# Shaping a minibinder for an SRPBCC protein

A tryptophan sits on a helix of our target, with leucines, an isoleucine and a methionine close by. The target is an SRPBCC domain-containing protein from Croceibacterium xixiisoli, and the binder is an 89-residue miniprotein.

Target: MAPEREIVTSARIAAPPQRVWAVLSDGAAYPQWNPFITRFDGVLAPGRRVTMTLTPRTGQAMEISPQLVRVRPGRELRWRGELILPGVFDGEHYFILAPTDAGGTRLTHGERFSGMLPWLIGVERFRGDFEALNRALARRAENSEASPLPRSIP

Starting binder: MNEKLSEKLKKLLKFFFSEEELQEILKKAKFYKSKGIPSEYKVNDPEAEKVLVLEKPSEKDPSKVNRVAIQFDKDGDILGILESTVPKQ

Structure prediction before any mutation:
Amino acid sequence: MAPEREIVTSARIAAPPQRVWAVLSDGAAYPQWNPFITRFDGVLAPGRRVTMTLTPRTGQAMEISPQLVRVRPGRELRWRGELILPGVFDGEHYFILAPTDAGGTRLTHGERFSGMLPWLIGVERFRGDFEALNRALARRAENSEASPLPRSIP
Amino acid sequence: MNEKLSEKLKKLLKFFFSEEELQEILKKAKFYKSKGIPSEYKVNDPEAEKVLVLEKPSEKDPSKVNRVAIQFDKDGDILGILESTVPKQ
Repeated sequence: MAPEREIVTSARIAAPPQRVWAVLSDGAAYPQWNPFITRFDGVLAPGRRVTMTLTPRTGQAMEISPQLVRVRPGRELRWRGELILPGVFDGEHYFILAPTDAGGTRLTHGERFSGMLPWLIGVERFRGDFEALNRALARRAENSEASPLPRSIP
Repeated sequence: MNEKLSEKLKKLLKFFFSEEELQEILKKAKFYKSKGIPSEYKVNDPEAEKVLVLEKPSEKDPSKVNRVAIQFDKDGDILGILESTVPKQ
């Protein structure tokens, strides 16, 4: 299916990728800053399932248990999940971090949707939620001088 | 419509649609049982006992609606989904 089945957003963050990763990988802190993914519980390792609460701006919150596909410190966090059954509404959500020449980070944040329902729903409604997340992530990473880097990922 | 829906489907609809959107969608929803199922929704699944038809205006073409016919077995589990875009009536 054509472009309407993927949301891609980008942002420049005035903090190095390591700082941005420290925010992204600290699942316990998500309720403090993340306006869309308001809970993130579990072990941050490829192949593991985690529990998330998605809180969209226009609808009710929903709990999902996606599987982590890629966890690359300072570079990429990616997961995949289904909302009903495989093939009905599936999504692959990703954050990709790349350093900039100025010592910051270029964030690419998106999701590929597949299955039969994304077409009906019009997944572009979530672009605003993704962009709000990007702004909150940037704000927290840029202000993290008061917060140490994470000690380890559990 | 007062027929039961799958709890998973209810959660999904509430997640994607505002309460106002969902009320409009459900007012226009059509629910069919067994031999009352129109032939265009008897989509080659002999276990289909119920069909719920939902429509939403097309974002791409306001003269059309996006239609989904959701097929259920006797236990309320989803068997399949038919998607189409049809002229607004």

Every structure and effect here comes from a computer model, and none has been checked by experiment. Each mutant is compared with the template, the best design so far. Mutations are always in the binder, which at first has no reliable placement on the target.

## Lys8 to Glu, Phe16 to His

Both residues lie in the first helix, with no dependable contacts yet. The calculation disfavors the pair. The mutant also lacks a settled position, so contacts cannot explain why.

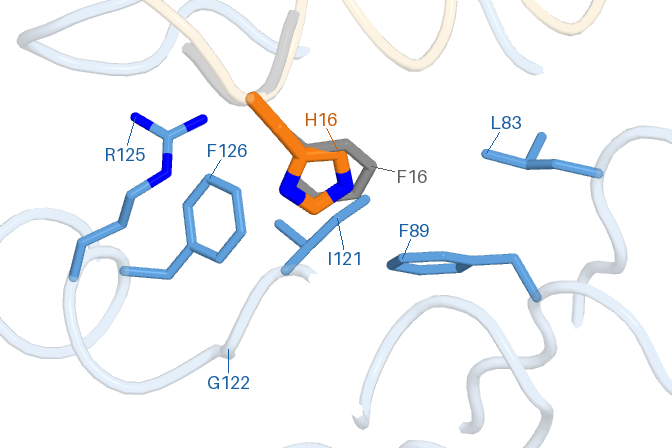
Phe16 to His near target Phe89, Ile121 and Phe126, with the old side chain gray, the new one orange and the target's residues blue. Each close-up shows one of several predicted models, with close polar atoms joined by dashes; some don't hold up in repeat predictions, and the text doesn't count them.

## Phe16 to Leu, Phe17 to Tyr, Ile78 to Gln, Ser84 to Asp

These helix, loop and strand residues have no established partners. Computed binding stays about level, and the binder remains unplaced.

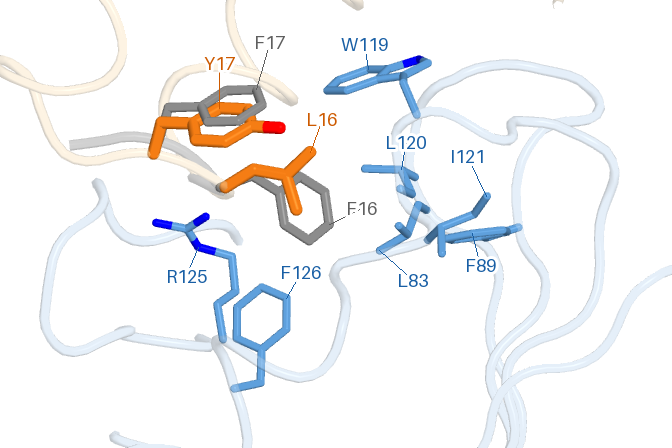
Phe16 to Leu and Phe17 to Tyr near target Ile121, Arg125 and Phe126.

## Lys56 to Leu, Val68 to Ala

These residues occupy the second and third strands, again without known contacts. The change is predicted to stabilize the complex, and this mutant becomes the template. The binder now docks convincingly, with both new side chains against target Leu120. Trading a charge for hydrocarbon plausibly suits that greasy neighbor, though either mutation could be responsible.

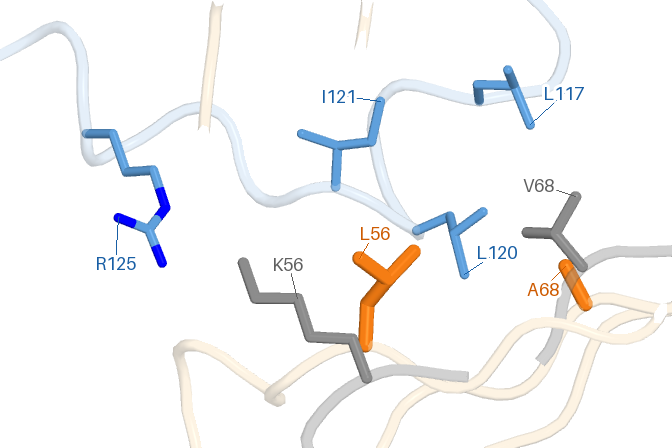
Lys56 to Leu and Val68 to Ala beside target Leu120 and Ile121.

## Lys8 to Ala, Lys14 to Glu

Lys8 grazes target Ile84 and Leu85, while Lys14 lies against target Gln60 and forms a backbone hydrogen bond with it. The modelled interaction is essentially unchanged. Ala8 meets Ile84, and Glu14 keeps the hydrogen bond, which needs no particular side chain.

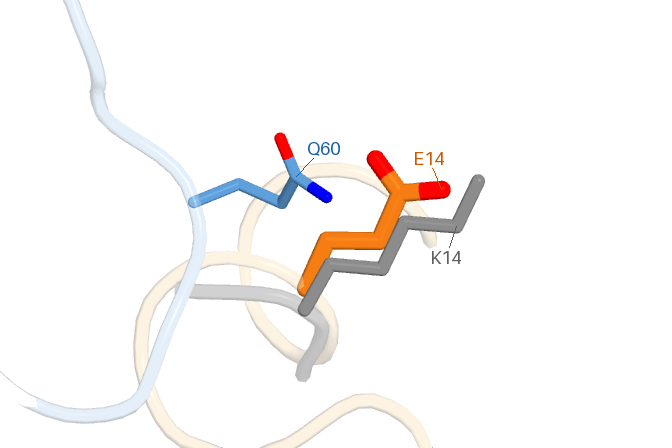
Lys14 to Glu beside target Gln60.

## Lys8 to Leu, Arg67 to His

Lys8 skims target Ile84 and Leu85, and Arg67 skims target Trp119 and Leu120. The calculation has no real preference. Leu8 rests on Ile84 and His67 loses touch, suggesting that both positions are peripheral.

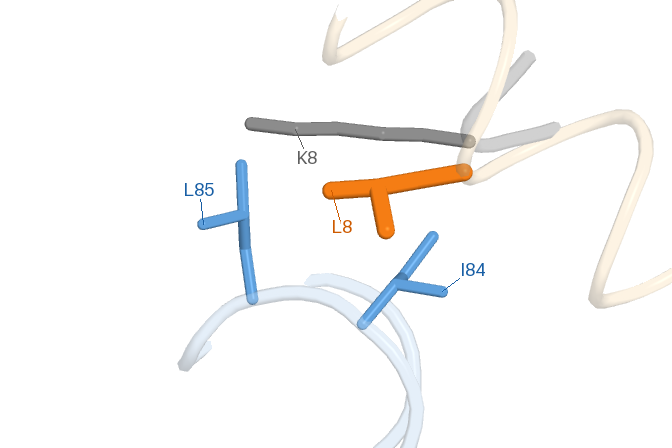
Lys8 to Leu beside target Ile84 and Leu85.

## Phe15 to Glu, Glu59 to Ser, Asn66 to Gln, Glu83 to Phe

Phe15 nestles among target Leu54, Pro56, Met62, Leu83 and Phe126. Glu59 hydrogen-bonds to the backbone of target Glu124, while Asn66 and Glu83 lean on target Trp119. Computed binding goes down sharply, and the binder no longer docks reliably. A charge in Phe15's oily pocket is a likely culprit, but the other mutations may contribute.

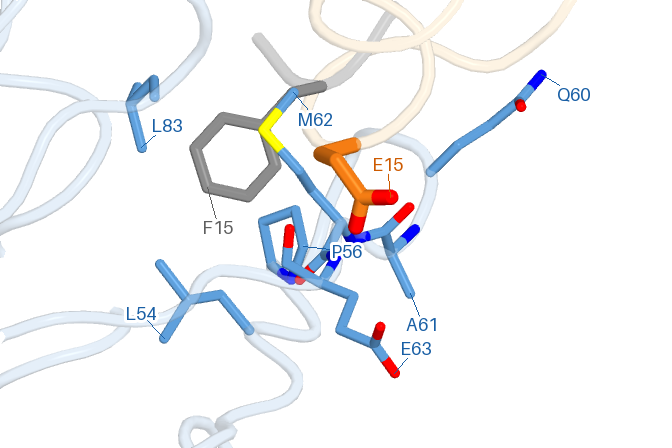
Phe15 to Glu, overlaid on the template's pose, near target Leu54, Pro56 and Met62.

## Lys60 to Asp, Glu83 to Gly

Lys60 puts its positive charge near target Arg5, and Glu83 rests against target Trp119. The modelled interaction gets stronger, giving a new template. Asp60 forms a salt bridge with Arg5, while Gly83 only brushes target Met116 and Trp119. Turning repulsion into attraction is the natural explanation, although the glycine's share is unknown.

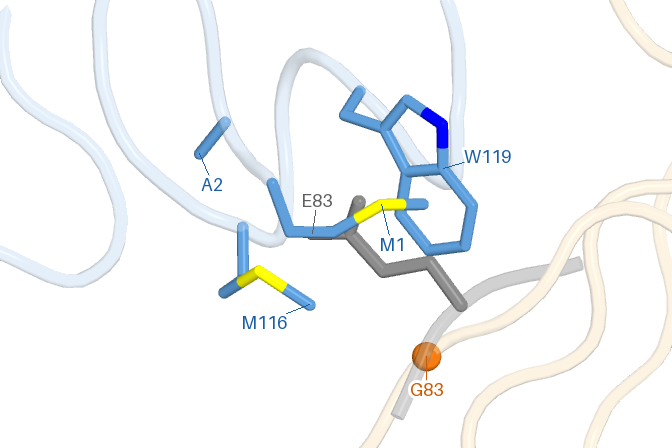
Glu83 to Gly near target Met116 and Trp119.

## Lys14 to Gln, Ala69 to Ser, Leu82 to Ala, Ser84 to Lys

Lys14 pairs its backbone with target Gln60, and Ala69 has no regular partner. Leu82 and Ser84 graze target Met116 and Trp119, respectively. The set is predicted to boost binding and is carried forward. Contacts at these positions hardly change and offer no clear reason. Elsewhere, binder Leu56 gains target Ile121 and binder Lys8 leaves target Ile84.

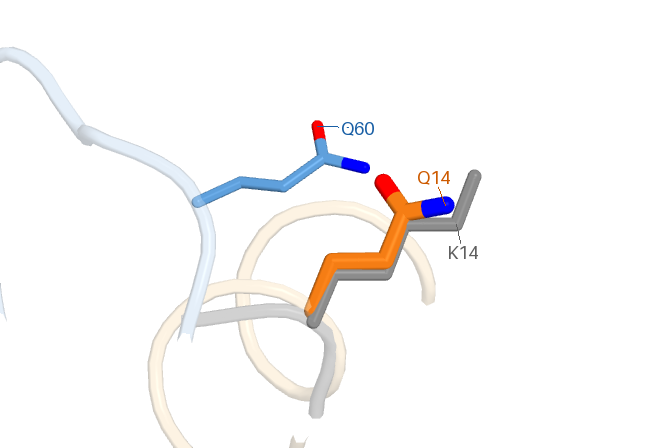
Lys14 to Gln beside target Gln60.

## Leu12 to Arg, Phe17 to Gln, Asp60 to Glu, Leu79 to Phe

Leu12 sits among target Met62, Leu83, Ile84 and Leu117, and Phe17 covers target Ile121 and Arg125. Asp60 bridges to target Arg5, while Leu79 skims target Leu85. The mutant is strongly disfavored by the calculation and has no dependable placement. Making hydrophobic positions 12 and 17 charged or polar probably costs the most.

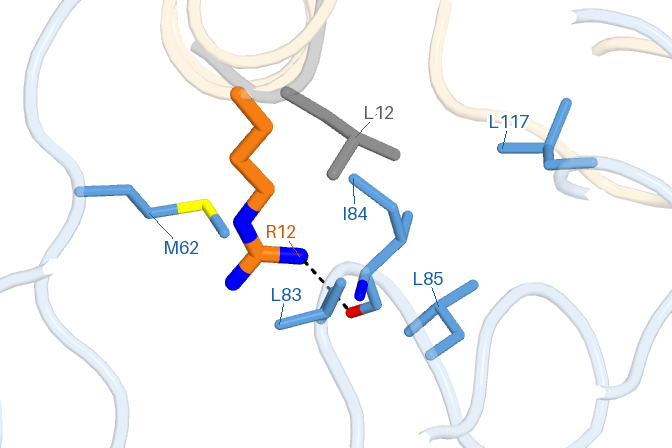
Leu12 to Arg among target Met62, Leu83, Ile84 and Leu117.

## Leu56 to Lys, Thr85 to Asn

Leu56 lies against target Leu120 and Ile121, and Thr85 hydrogen-bonds to target Trp119. These mutations are predicted to destabilize the complex considerably. Lys56 reaches the same partners but brings a charge to them, and Asn85 loses the hydrogen bond. Binder Glu59 also loses a salt bridge to target Arg5. A preference for leucine at 56 would fit the earlier gain there, though neither mutant tests it alone.

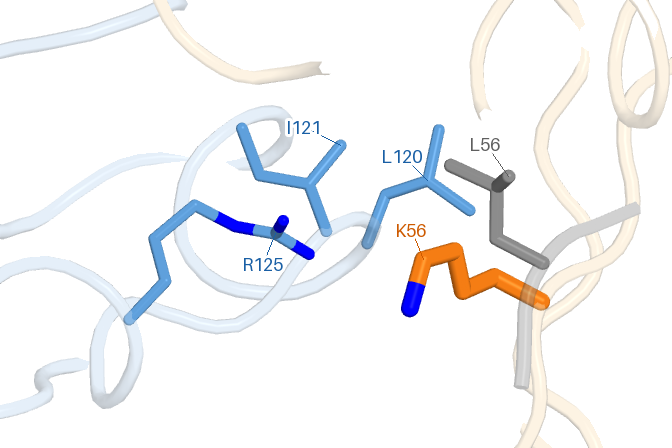
Leu56 to Lys beside target Leu120 and Ile121.

## Asp60 to Pro, Leu79 to Met

Asp60 pairs with target Arg5, whereas Leu79 makes only glancing contact with target Leu85. Computed binding goes down steeply. Neither replacement holds a contact, Glu59's bridge to Arg5 disappears too, and binder Asn66 loses its hydrogen bond to the backbone of target Trp119. Proline removes a charge and restricts the backbone, which may upset the whole loop.

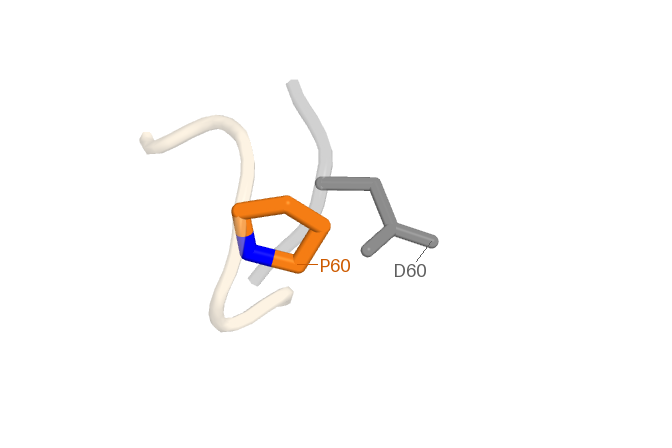
Asp60 to Pro, with the old binder overlaid on the new pose and no target residue close enough to draw.

## Phe31 to Tyr, Asp45 to Ser

Neither Phe31, in the first strand, nor Asp45, in a loop, steadily touches the target. Predicted binding holds about even. The replacements also stay clear, which probably explains the indifference.

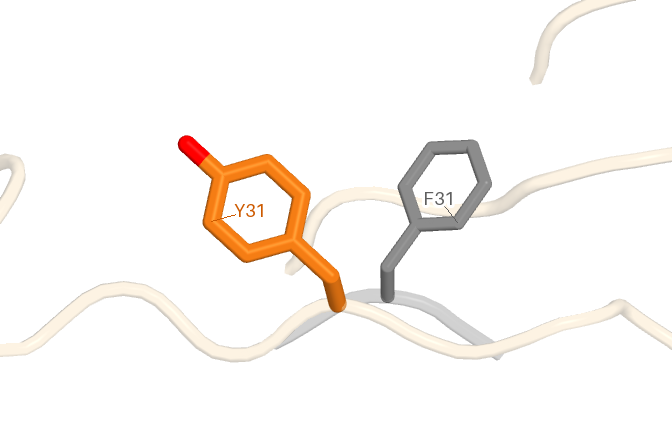
Phe31 to Tyr, with no target residue near enough to show.

## Phe16 to Leu, Ala68 to Phe

Phe16 contacts target Phe89, Ile121 and Phe126, and its backbone hydrogen-bonds to target Arg125. Ala68 abuts target Leu120. The pair is predicted to diminish binding. Leu16 no longer reaches Phe89, and while Phe68 meets Leu120, binder Leu56 loses it. Leucine may underfill one spot while phenylalanine crowds the other. The earlier Leu16 mutant showed no such cost, but had no settled interface to lose.

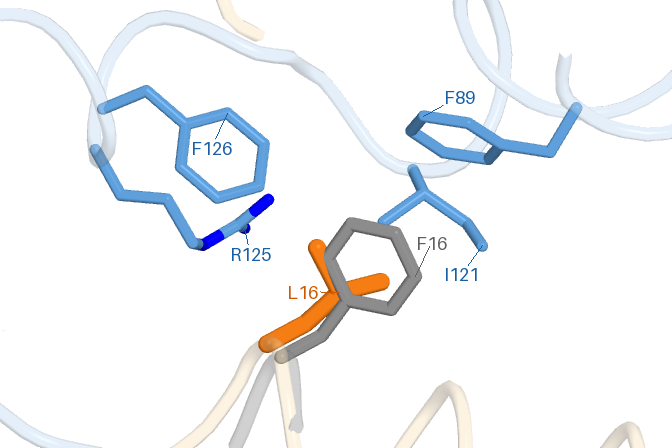
Phe16 to Leu among target Phe89, Ile121, Arg125 and Phe126.

## Phe31 to Tyr, Asp77 to Glu

Phe31 and the loop residue Asp77 both lack lasting target contacts. The calculation is indifferent. These conservative swaps make no new contacts, so they presumably have little to act on.

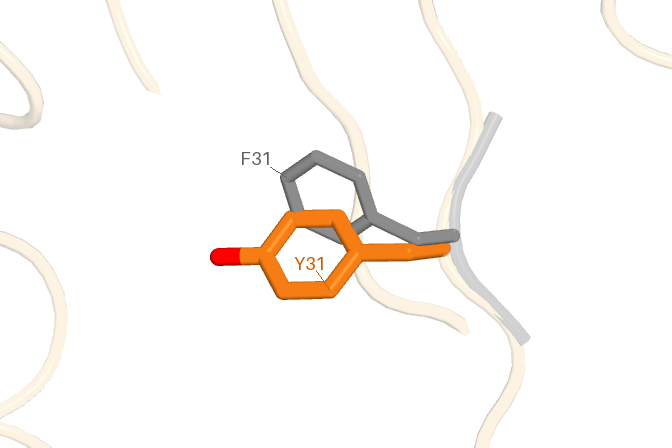
Phe31 to Tyr, too far from the target for any of its residues to appear.

## Phe15 to His, Phe16 to Leu, Ile78 to Pro, Ile81 to Thr

Phe15 and Phe16 fill adjoining hydrophobic patches that share target Phe126. Ile78 touches target Ile84, and Ile81 touches target Met116 and Leu117. The modelled interaction gets much weaker. His15 turns to hydrogen-bond with the backbone of target Gln60 and Ala61. Leu16 misses target Phe89, Pro78 loses contact, and Thr81 keeps only Met116. The combined loss of nonpolar packing is the likely cause.

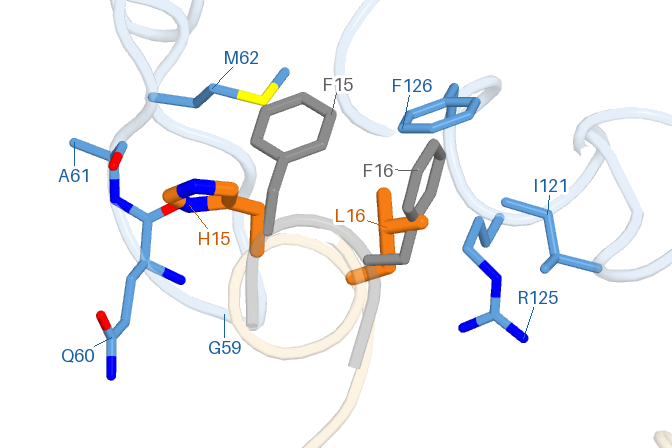
Phe15 to His and Phe16 to Leu near target Gln60, Ala61, Met62 and Phe126.

## Phe15 to His, Arg67 to Tyr

Phe15 sits against target Leu54, Pro56, Met62 and Phe126, while Arg67 brushes target Trp119. The calculation heavily disfavors this mutant. His15 again finds the target's backbone but keeps only Met62 of those partners. Tyr67 grazes target Leu120, and binder Asn66 lets go of Trp119. Position 67 tolerated histidine earlier, so suspicion falls mainly on His15, whose hydrogen bonds seem a poor trade for the pocket.

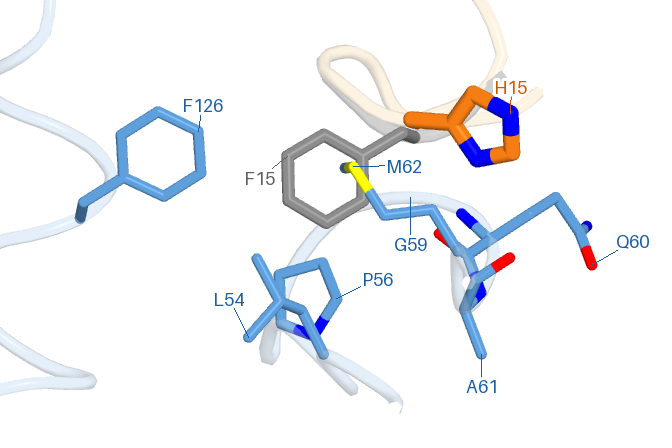
Phe15 to His near target Leu54, Pro56, Gln60, Ala61 and Met62.

## Phe16 to Ile, Glu59 to Arg, Arg67 to Ile, Ile81 to Met

Phe16 lies against target Phe89, Ile121 and Phe126. Glu59 bridges to target Arg5 and hydrogen-bonds to the backbone of target Val123 and Glu124. Arg67 skims target Trp119, and Ile81 meets target Met116 and Leu117. Predicted binding falls a long way. Arg59 loses those polar bonds and sits near the like charge of target Arg125, while Ile16 loses Phe126. Ile67 stays marginal and Met81 adds target Val88. The charge reversal looks most costly, though it is not isolated.

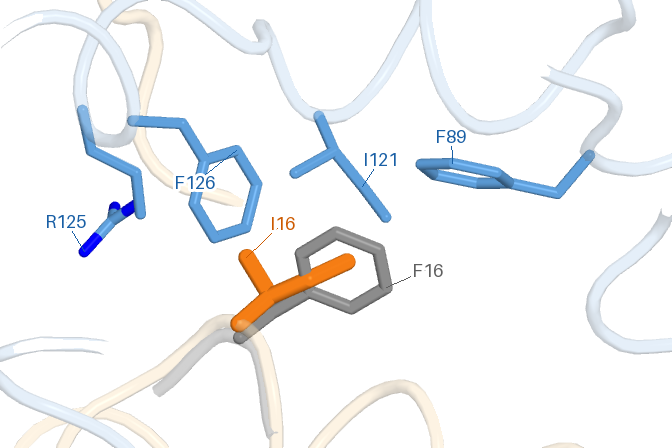
Phe16 to Ile among target Phe89, Ile121, Arg125 and Phe126.

## Phe15 to Ile, Glu59 to Gln, Asn66 to Phe, Gly83 to Ala

Phe15 fills its pocket and Glu59 pairs with target Arg5. Asn66 hydrogen-bonds to the backbone of target Trp119, a residue Gly83 just grazes. The changes are predicted to destabilize the complex severely, and the binder shifts position. Ile15 keeps the pocket contacts, but Gln59 has no salt bridge, and Phe66 and Ala83 rest on target Leu120. Lost polar anchors may matter more here than the pocket.

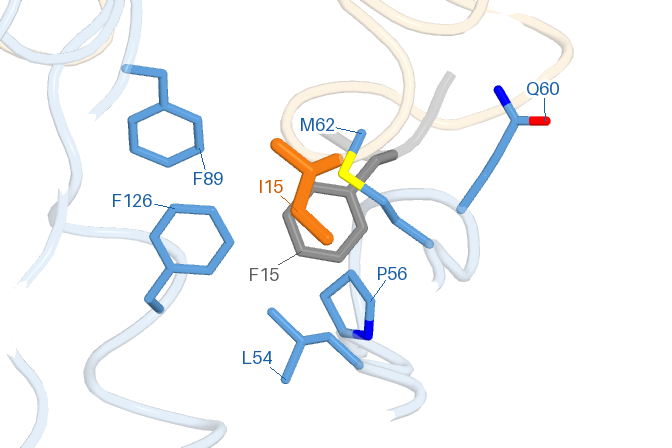
Phe15 to Ile among target Leu54, Pro56, Met62, Phe89 and Phe126.

## What this target wants

The best design is the template carrying Leu56, Ala68, Asp60, Gly83, Gln14, Ser69, Ala82 and Lys84. Its predicted binding is far stronger than the start's, with a confidently modelled interface.

Final binder: MNEKLSEKLKKLLQFFFSEEELQEILKKAKFYKSKGIPSEYKVNDPEAEKVLVLELPSEDDPSKVNRASIQFDKDGDILGIAGKTVPKQ

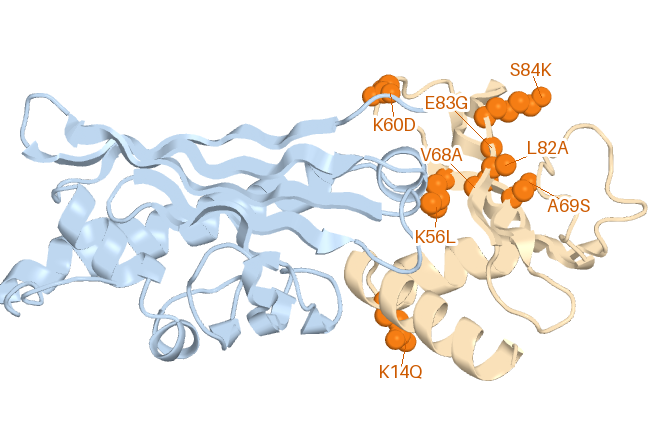
The final complex, with the target pale blue, the binder pale orange and the side chains that differ from the start as orange spheres.

The predictions favor a hydrophobic center built from binder Leu12, Phe15, Phe16 and Phe17, covering target Met62, Leu83, Phe89, Ile121 and Phe126. On the binder's sheet, they favor leucine at 56 and a small residue at 68 against target Leu120, with Ile78 and Ile81 extending the nonpolar surface.

Around that center, they favor acidic Glu59 and Asp60 facing target Arg5, and Asn66 and Thr85 hydrogen-bonding to target Trp119. Binder positions 8, 14, 31, 45 and 77 appear more forgiving.

Since the mutations came in groups, each preference is an inference. The calculations argue against polar or charged residues in the hydrophobic center, replacing Phe15 or Phe16, positive charge at 59 or 60, proline at 60, and giving up the hydrogen bonds to target Trp119.